A phenylalanine near the end of the target, a bacterial antitoxin, offers its aromatic ring at the edge of a helical surface rich in lysines. Facing it is a 65-residue helical minibinder.

Target sequence: MVDVDLIKKKLVQLREYKKQINEFKNITLNQYTNDWKTQRTIERTLQIMVESCLDIANHIISDSSFRLPNNSADTFRILSENKILPNKLMNELIRMVQFRNFIVHNYERIDGSIVTNILKKKLIVFDKFSLQIIKYLKFK

Starting binder: QDLSDEERDELIEERPLEEFPEELLEKWSDLDDDEKEESFRKWFYGNGYKNPSVAKEVLEFLKII

Co-folded model of the target and the binder:
Amino acid sequence: MVDVDLIKKKLVQLREYKKQINEFKNITLNQYTNDWKTQRTIERTLQIMVESCLDIANHIISDSSFRLPNNSADTFRILSENKILPNKLMNELIRMVQFRNFIVHNYERIDGSIVTNILKKKLIVFDKFSLQIIKYLKFK
Amino acid sequence: QDLSDEERDELIEERPLEEFPEELLEKWSDLDDDEKEESFRKWFYGNGYKNPSVAKEVLEFLKII
């Protein structure tokens, strides 16, 4: 069965990362590009936030005996198949997995406009994920 | 409809979570507990919901995030 207390703790941790990354919401491309310390902080924090969503999803999948995911993106597909995530949110989270994979594989040459766009327009994806998870925990 | 009390209560609580506004959700993590309660109650009762017990249960779950 799903360990509700564990998932709640992970949601609190995700909220704290969201508060931290939100300090950079309005960073300009020039500011991002010209400060390697800020680059690493932002990219690592976003990576950790995506990994937190995957970790929560994997706990639900395992404890609910859903089908095994073929890859990280499939983790969110499984939650959508089981009506935990709406399709639109699933696709937004899959794009975040793609971003995380890009950071991991292209460590030194990151397109800063992708990062600044995520900070400006896409951070709500993590809030939407958390809302769907608490809805699932309450009404499962 | 012939919903049980339990089924009716679940519908009442689930609907506010489904309808929770994105504008409030976006800023939610930056609000302290008093700000969360004030903004939630303003939205909840302003959106036509009436039941204080439902408000309490829904807010308690929203405070997790």

All structures and effects on binding described here are computed, not measured.

Binder helix 1 lies against that phenylalanine, target F139. Helix 2 runs past target K128, and helix 4 covers target I134. Each step alters the working design, the best binder so far.

We begin with E10D and E57L. Binder E10 grazes target F139, while E57, in helix 4, forms a salt bridge with target K138. In this model, the pair appears to leave the binder worse at binding. Neither new residue keeps a steady contact, and the lost charge pairing is a plausible cost.

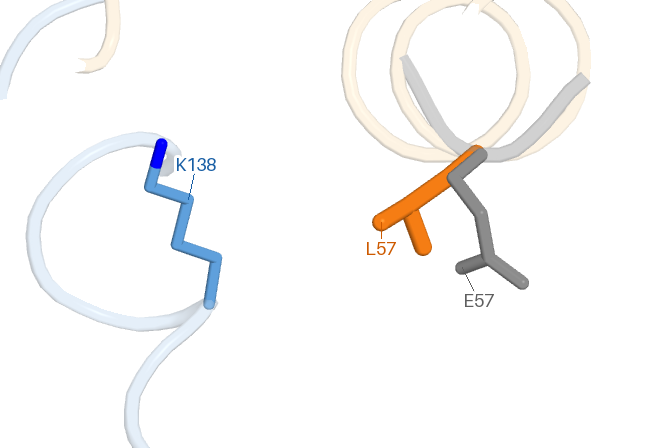
E57L beside target K138, with the old side chain gray, the new one orange and the target blue. Only one of the repeated predictions is pictured each time, with dashes for its possible hydrogen bonds; some don't hold up in repeat predictions, and the text doesn't count them.

Next come E10V and E22H. E10 is at the fringe of target F139, and E22, in helix 2, touches target I124 and pairs with K128. With both changes present, the predicted hold loosens sharply. No reliable bound arrangement emerges, perhaps because a mostly neutral histidine cannot replace the salt bridge.

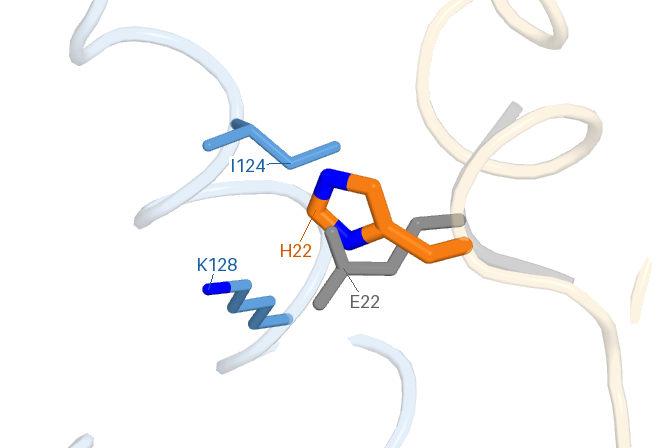
E22H with target I124 and K128.

L25Y and D30W both fall in helix 2, where L25 rests on target D127, K128 and L131, and D30 hydrogen-bonds to target N22. This binder is a far weaker predicted hit than the working design. The model cannot place it with confidence; either large ring might crowd the interface.

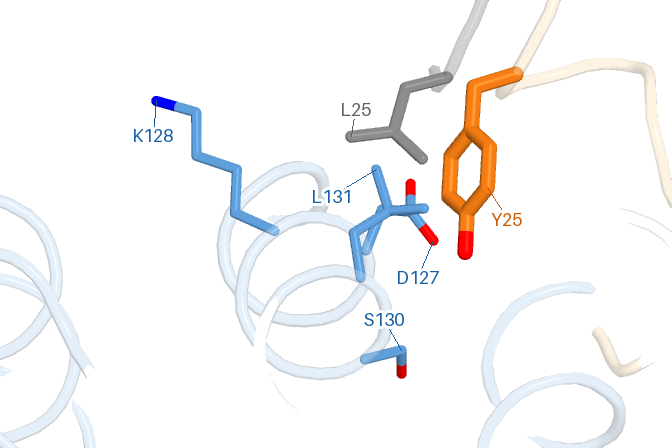
L25Y with target D127, K128, S130 and L131.

E22D shortens the acid touching target I124 and K128, and S29Q lengthens a side chain resting on target R15. The variant's modelled grip loosens. D22 keeps the salt bridge but loses the packing, and Q29 shifts to target K18 and N22. Glutamate's extra carbon may matter, though the glutamine could equally be responsible.

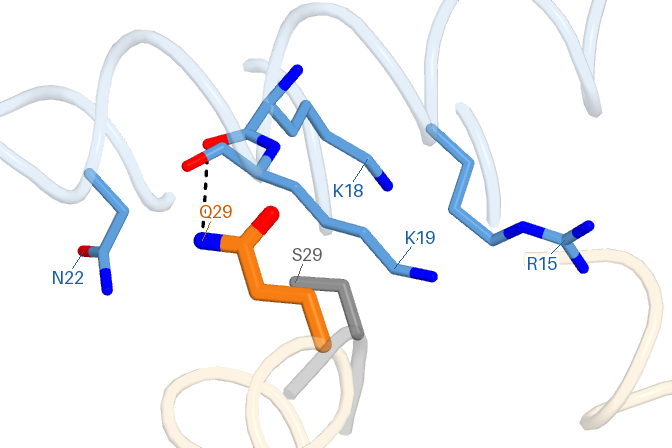
S29Q with target R15, K18, K19 and N22.

Now consider E14Y and F61W. E14, in helix 1, pairs with target K135 and touches F139; F61, in helix 4, lies on target I134 and K138. In this model, the changes appear to improve binding, and both enter the working design. Y14 keeps the packing without the salt bridge, while W61 also reaches target K8 and L137. The larger ring probably fills more space between the target's helices, but neither change is tested alone.

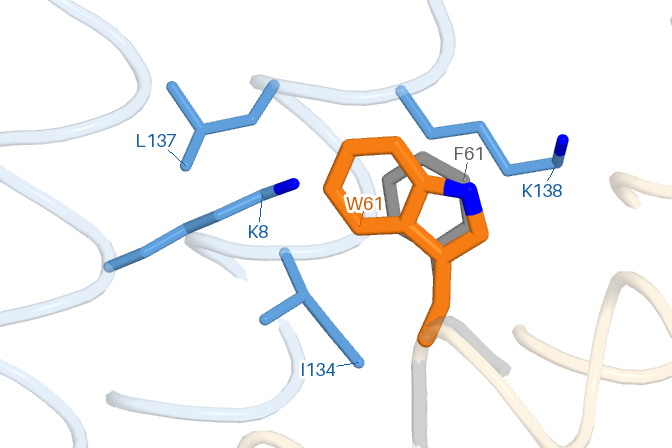
F61W with target K8, I134, L137 and K138.

L17N and W61E replace that tryptophan and a helix 1 leucine lying on target K135 and F139. With these present, the hold is expected to loosen greatly. No dependable complex is found. Despite the nearby lysines, this region seems to need nonpolar cover more than added polarity.

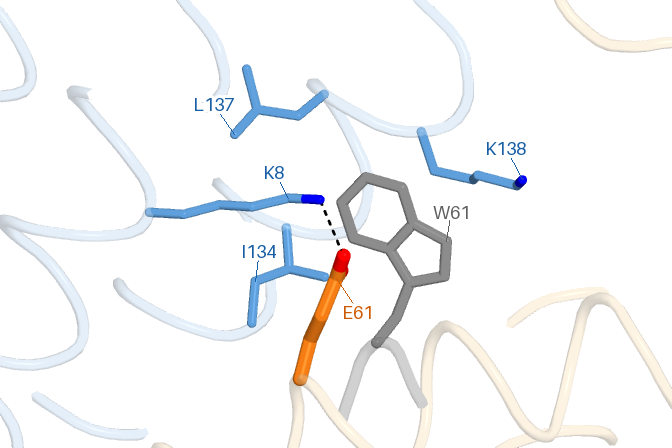
W61E with target K8, I134, L137 and K138.

Y14R replaces the ring against target K135 and F139, and E57D shortens the acid paired with target K138. The result is a stronger predicted hit and becomes the working design. R14 touches only F139, D57 keeps its salt bridge, and binder L17 now reaches target K138. A small repositioning may help, though the contacts give no clear explanation.

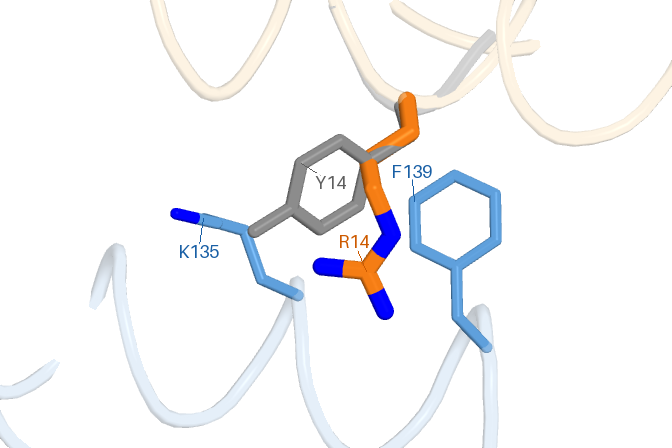
Y14R with target K135 and F139.

D9E alters a helix 1 residue with no lasting target contact, while R14Y restores tyrosine beside target F139. The computed grip loosens. E9 stays uninvolved, and Y14 lies on target K138 and F139. Binder E10 takes over from E13 in pairing with K138, and binder E26 loses its salt bridge to target K25, suggesting a less favorable seating.

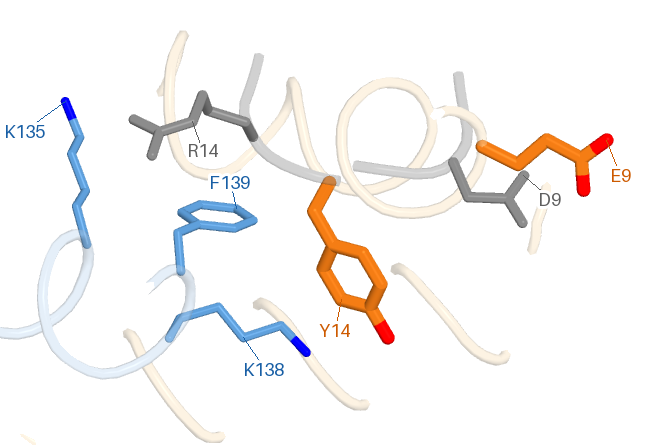
R14Y and D9E with target K135, K138 and F139.

L17S and W61F shrink two side chains: L17 touches target K135, K138 and F139, and W61 spans target K8, I134, L137 and K138. In this model, binding appears far worse, with no trustworthy placement. The starting design docks with F61, so suspicion falls mainly on the small, polar serine.

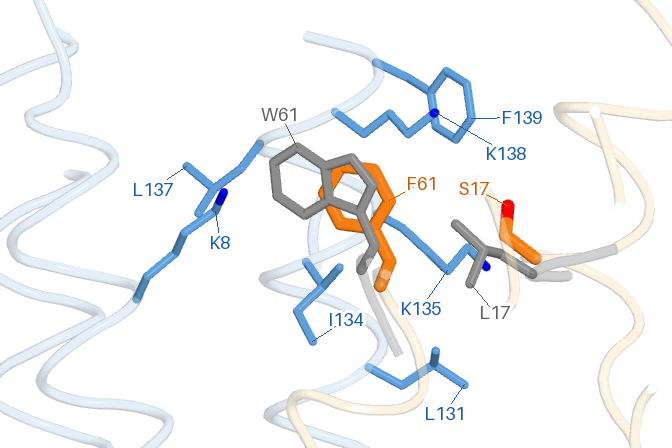
W61F and L17S with target K8, I134, K135, K138 and F139.

E13I and R14V replace helix 1 neighbors that both touch target F139, with E13 also bridging to target K138. Given this pair, the predicted hold loosens markedly. I13 rests on K138 without charge pairing, and V14 stays on F139, but binder E10, L17 and E26 lose contacts. Adjacent beta-branched residues, which suit helices poorly, may distort this segment.

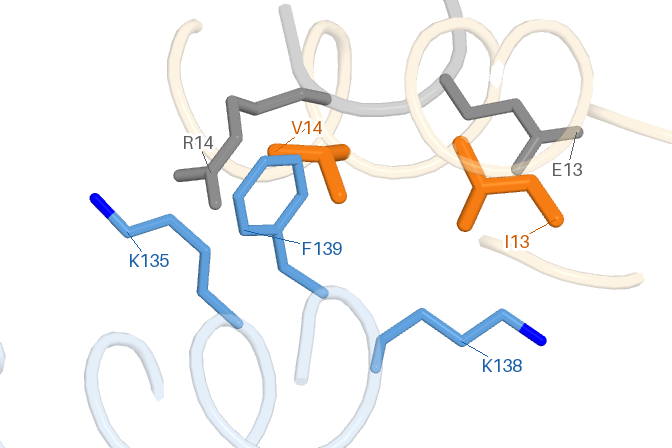
E13I and R14V with target K135, K138 and F139.

In helix 2, E22W replaces the salt-bridge partner of target K128, and L25S replaces the leucine on target D127 and K128. This is a much weaker predicted hit than the working design. Its position on the target is unresolved, plausibly because charge pairing and nonpolar packing vanish together.

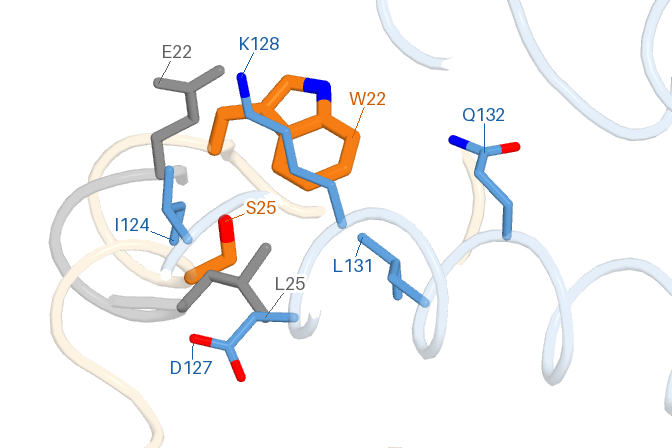
E22W and L25S with target I124, D127, K128, L131 and Q132.

E10L and E13L replace the glutamates flanking target F139, including the one paired with target K138. The modelled grip neither tightens nor loosens appreciably, and the working design stays. Both leucines touch F139. The E13 salt bridge thus seems dispensable when helix-friendly, nonpolar side chains occupy these positions.

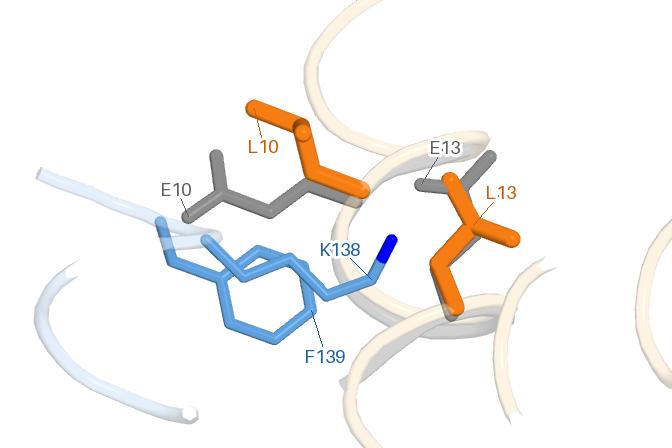
E13L and E10L with target K138 and F139.

Take L25M with E26H. L25 lies on target D127 and K128, while E26 touches target I124 and pairs with K25. In this model, the changes appear to worsen binding. M25 adds contact with target I124 and L131, and H26 keeps only I124. Wider packing perhaps fails to repay the lost salt bridge.

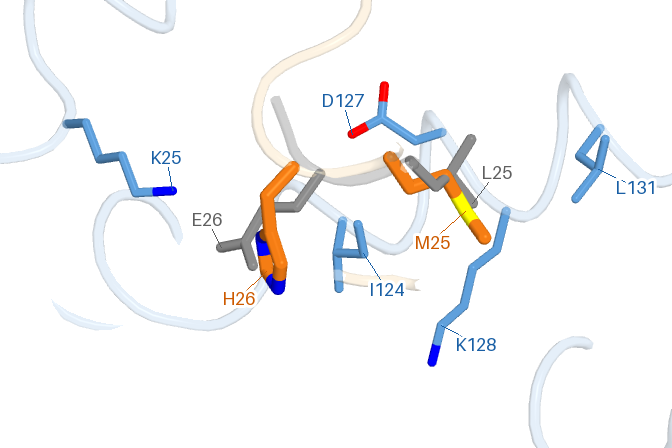
L25M and E26H with target K25, I124, D127, K128 and L131.

R14Y returns beside target F139, now with P16V, at a helix 1 proline that makes no stable target contact. With both present, the predicted hold tightens, and they are carried forward. Y14 lies on target K135 and F139, binder E13 gains packing against target K138, and V16 stays off the interface. Since R14Y fares worse alongside D9E, its companion seems to matter: removing proline may let the helix settle better.

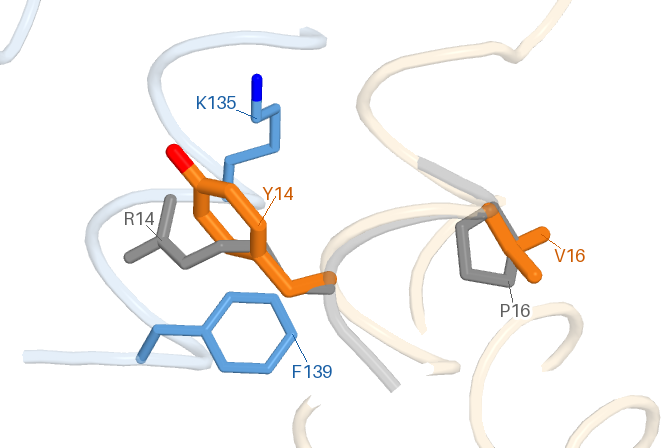
R14Y and P16V with target K135 and F139.

W61I and I64F move aromatic bulk along helix 4. W61 touches target K8, I134, L137 and K138; I64 touches target K8 and L11 and makes a backbone hydrogen bond to R15. The computed grip loosens. I61 gains target F139 but loses K8 and L137, while F64 gains target I134 but loses L11 and R15. Shape apparently counts as well as hydrophobicity.

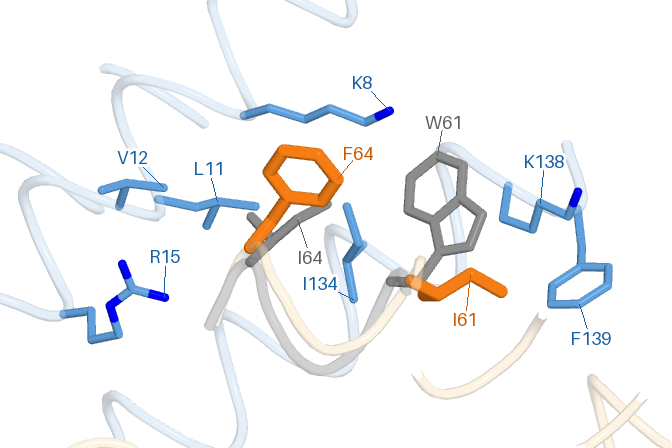
W61I and I64F with target K8, L11, R15, I134, K138 and F139.

Y14E and L17G replace the side chains lying together on target K135 and F139. In this model, the binder appears far worse at binding. E14 makes only a backbone hydrogen bond to K135, and G17 merely brushes target L131, Q132 and K135. Both positions lose F139, a likely cost, and glycine may also destabilize the helix.

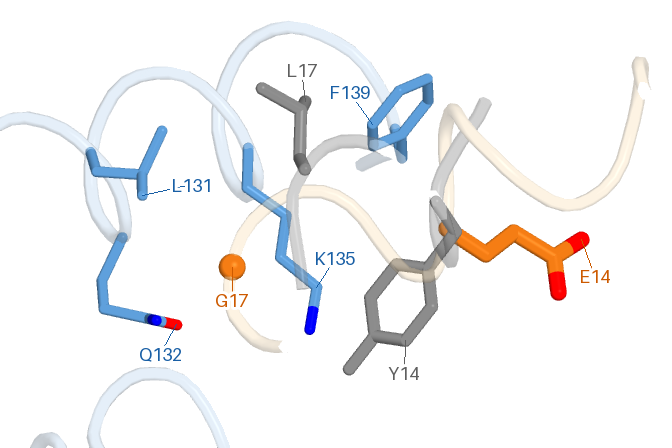
L17G and Y14E with target L131, Q132, K135 and F139, the old binder overlaid on the new pose.

The best design overall carries E14Y, P16V, E57D and F61W. It is predicted to bind far better than the starting binder, with a confidently modelled interface.

Final binder: QDLSDEERDELIEYRVLEEFPEELLEKWSDLDDDEKEESFRKWFYGNGYKNPSVAKDVLEWLKII

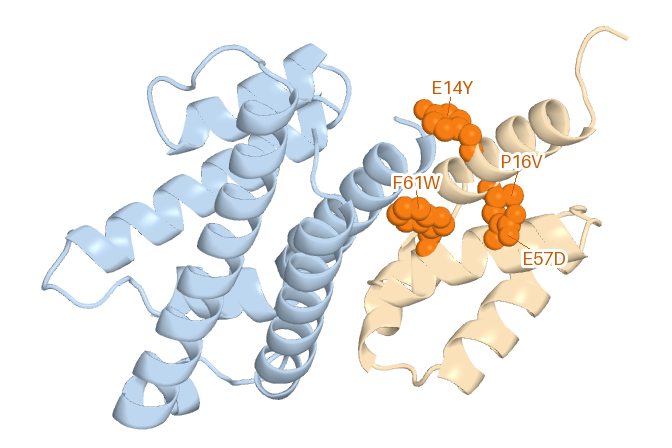
The final complex, target pale blue and binder pale orange, with side chains that differ from the start as orange spheres.

The predictions favor nonpolar cover for target F139 and the hydrocarbon stems of its neighboring lysines. In the binder, that means leucine at 17, tryptophan at 61, and tyrosine at 14 when valine replaces proline at 16. Binder I64 and I65 extend this cover to target L11, and L25 rests by target L131. Around these, the predictions favor glutamates at binder 22 and 26 for target K128 and K25, and an acid at 57, although its salt bridge is absent from the final model. Binder positions 10 and 13 accept either both glutamates or both leucines.

Because the changes come in pairs, each single-position preference is an inference. Within that limit, avoid small or polar residues at 17, rings in place of the helix 2 acids, beta-branched residues at both 13 and 14, and shrinking the tryptophan at 61.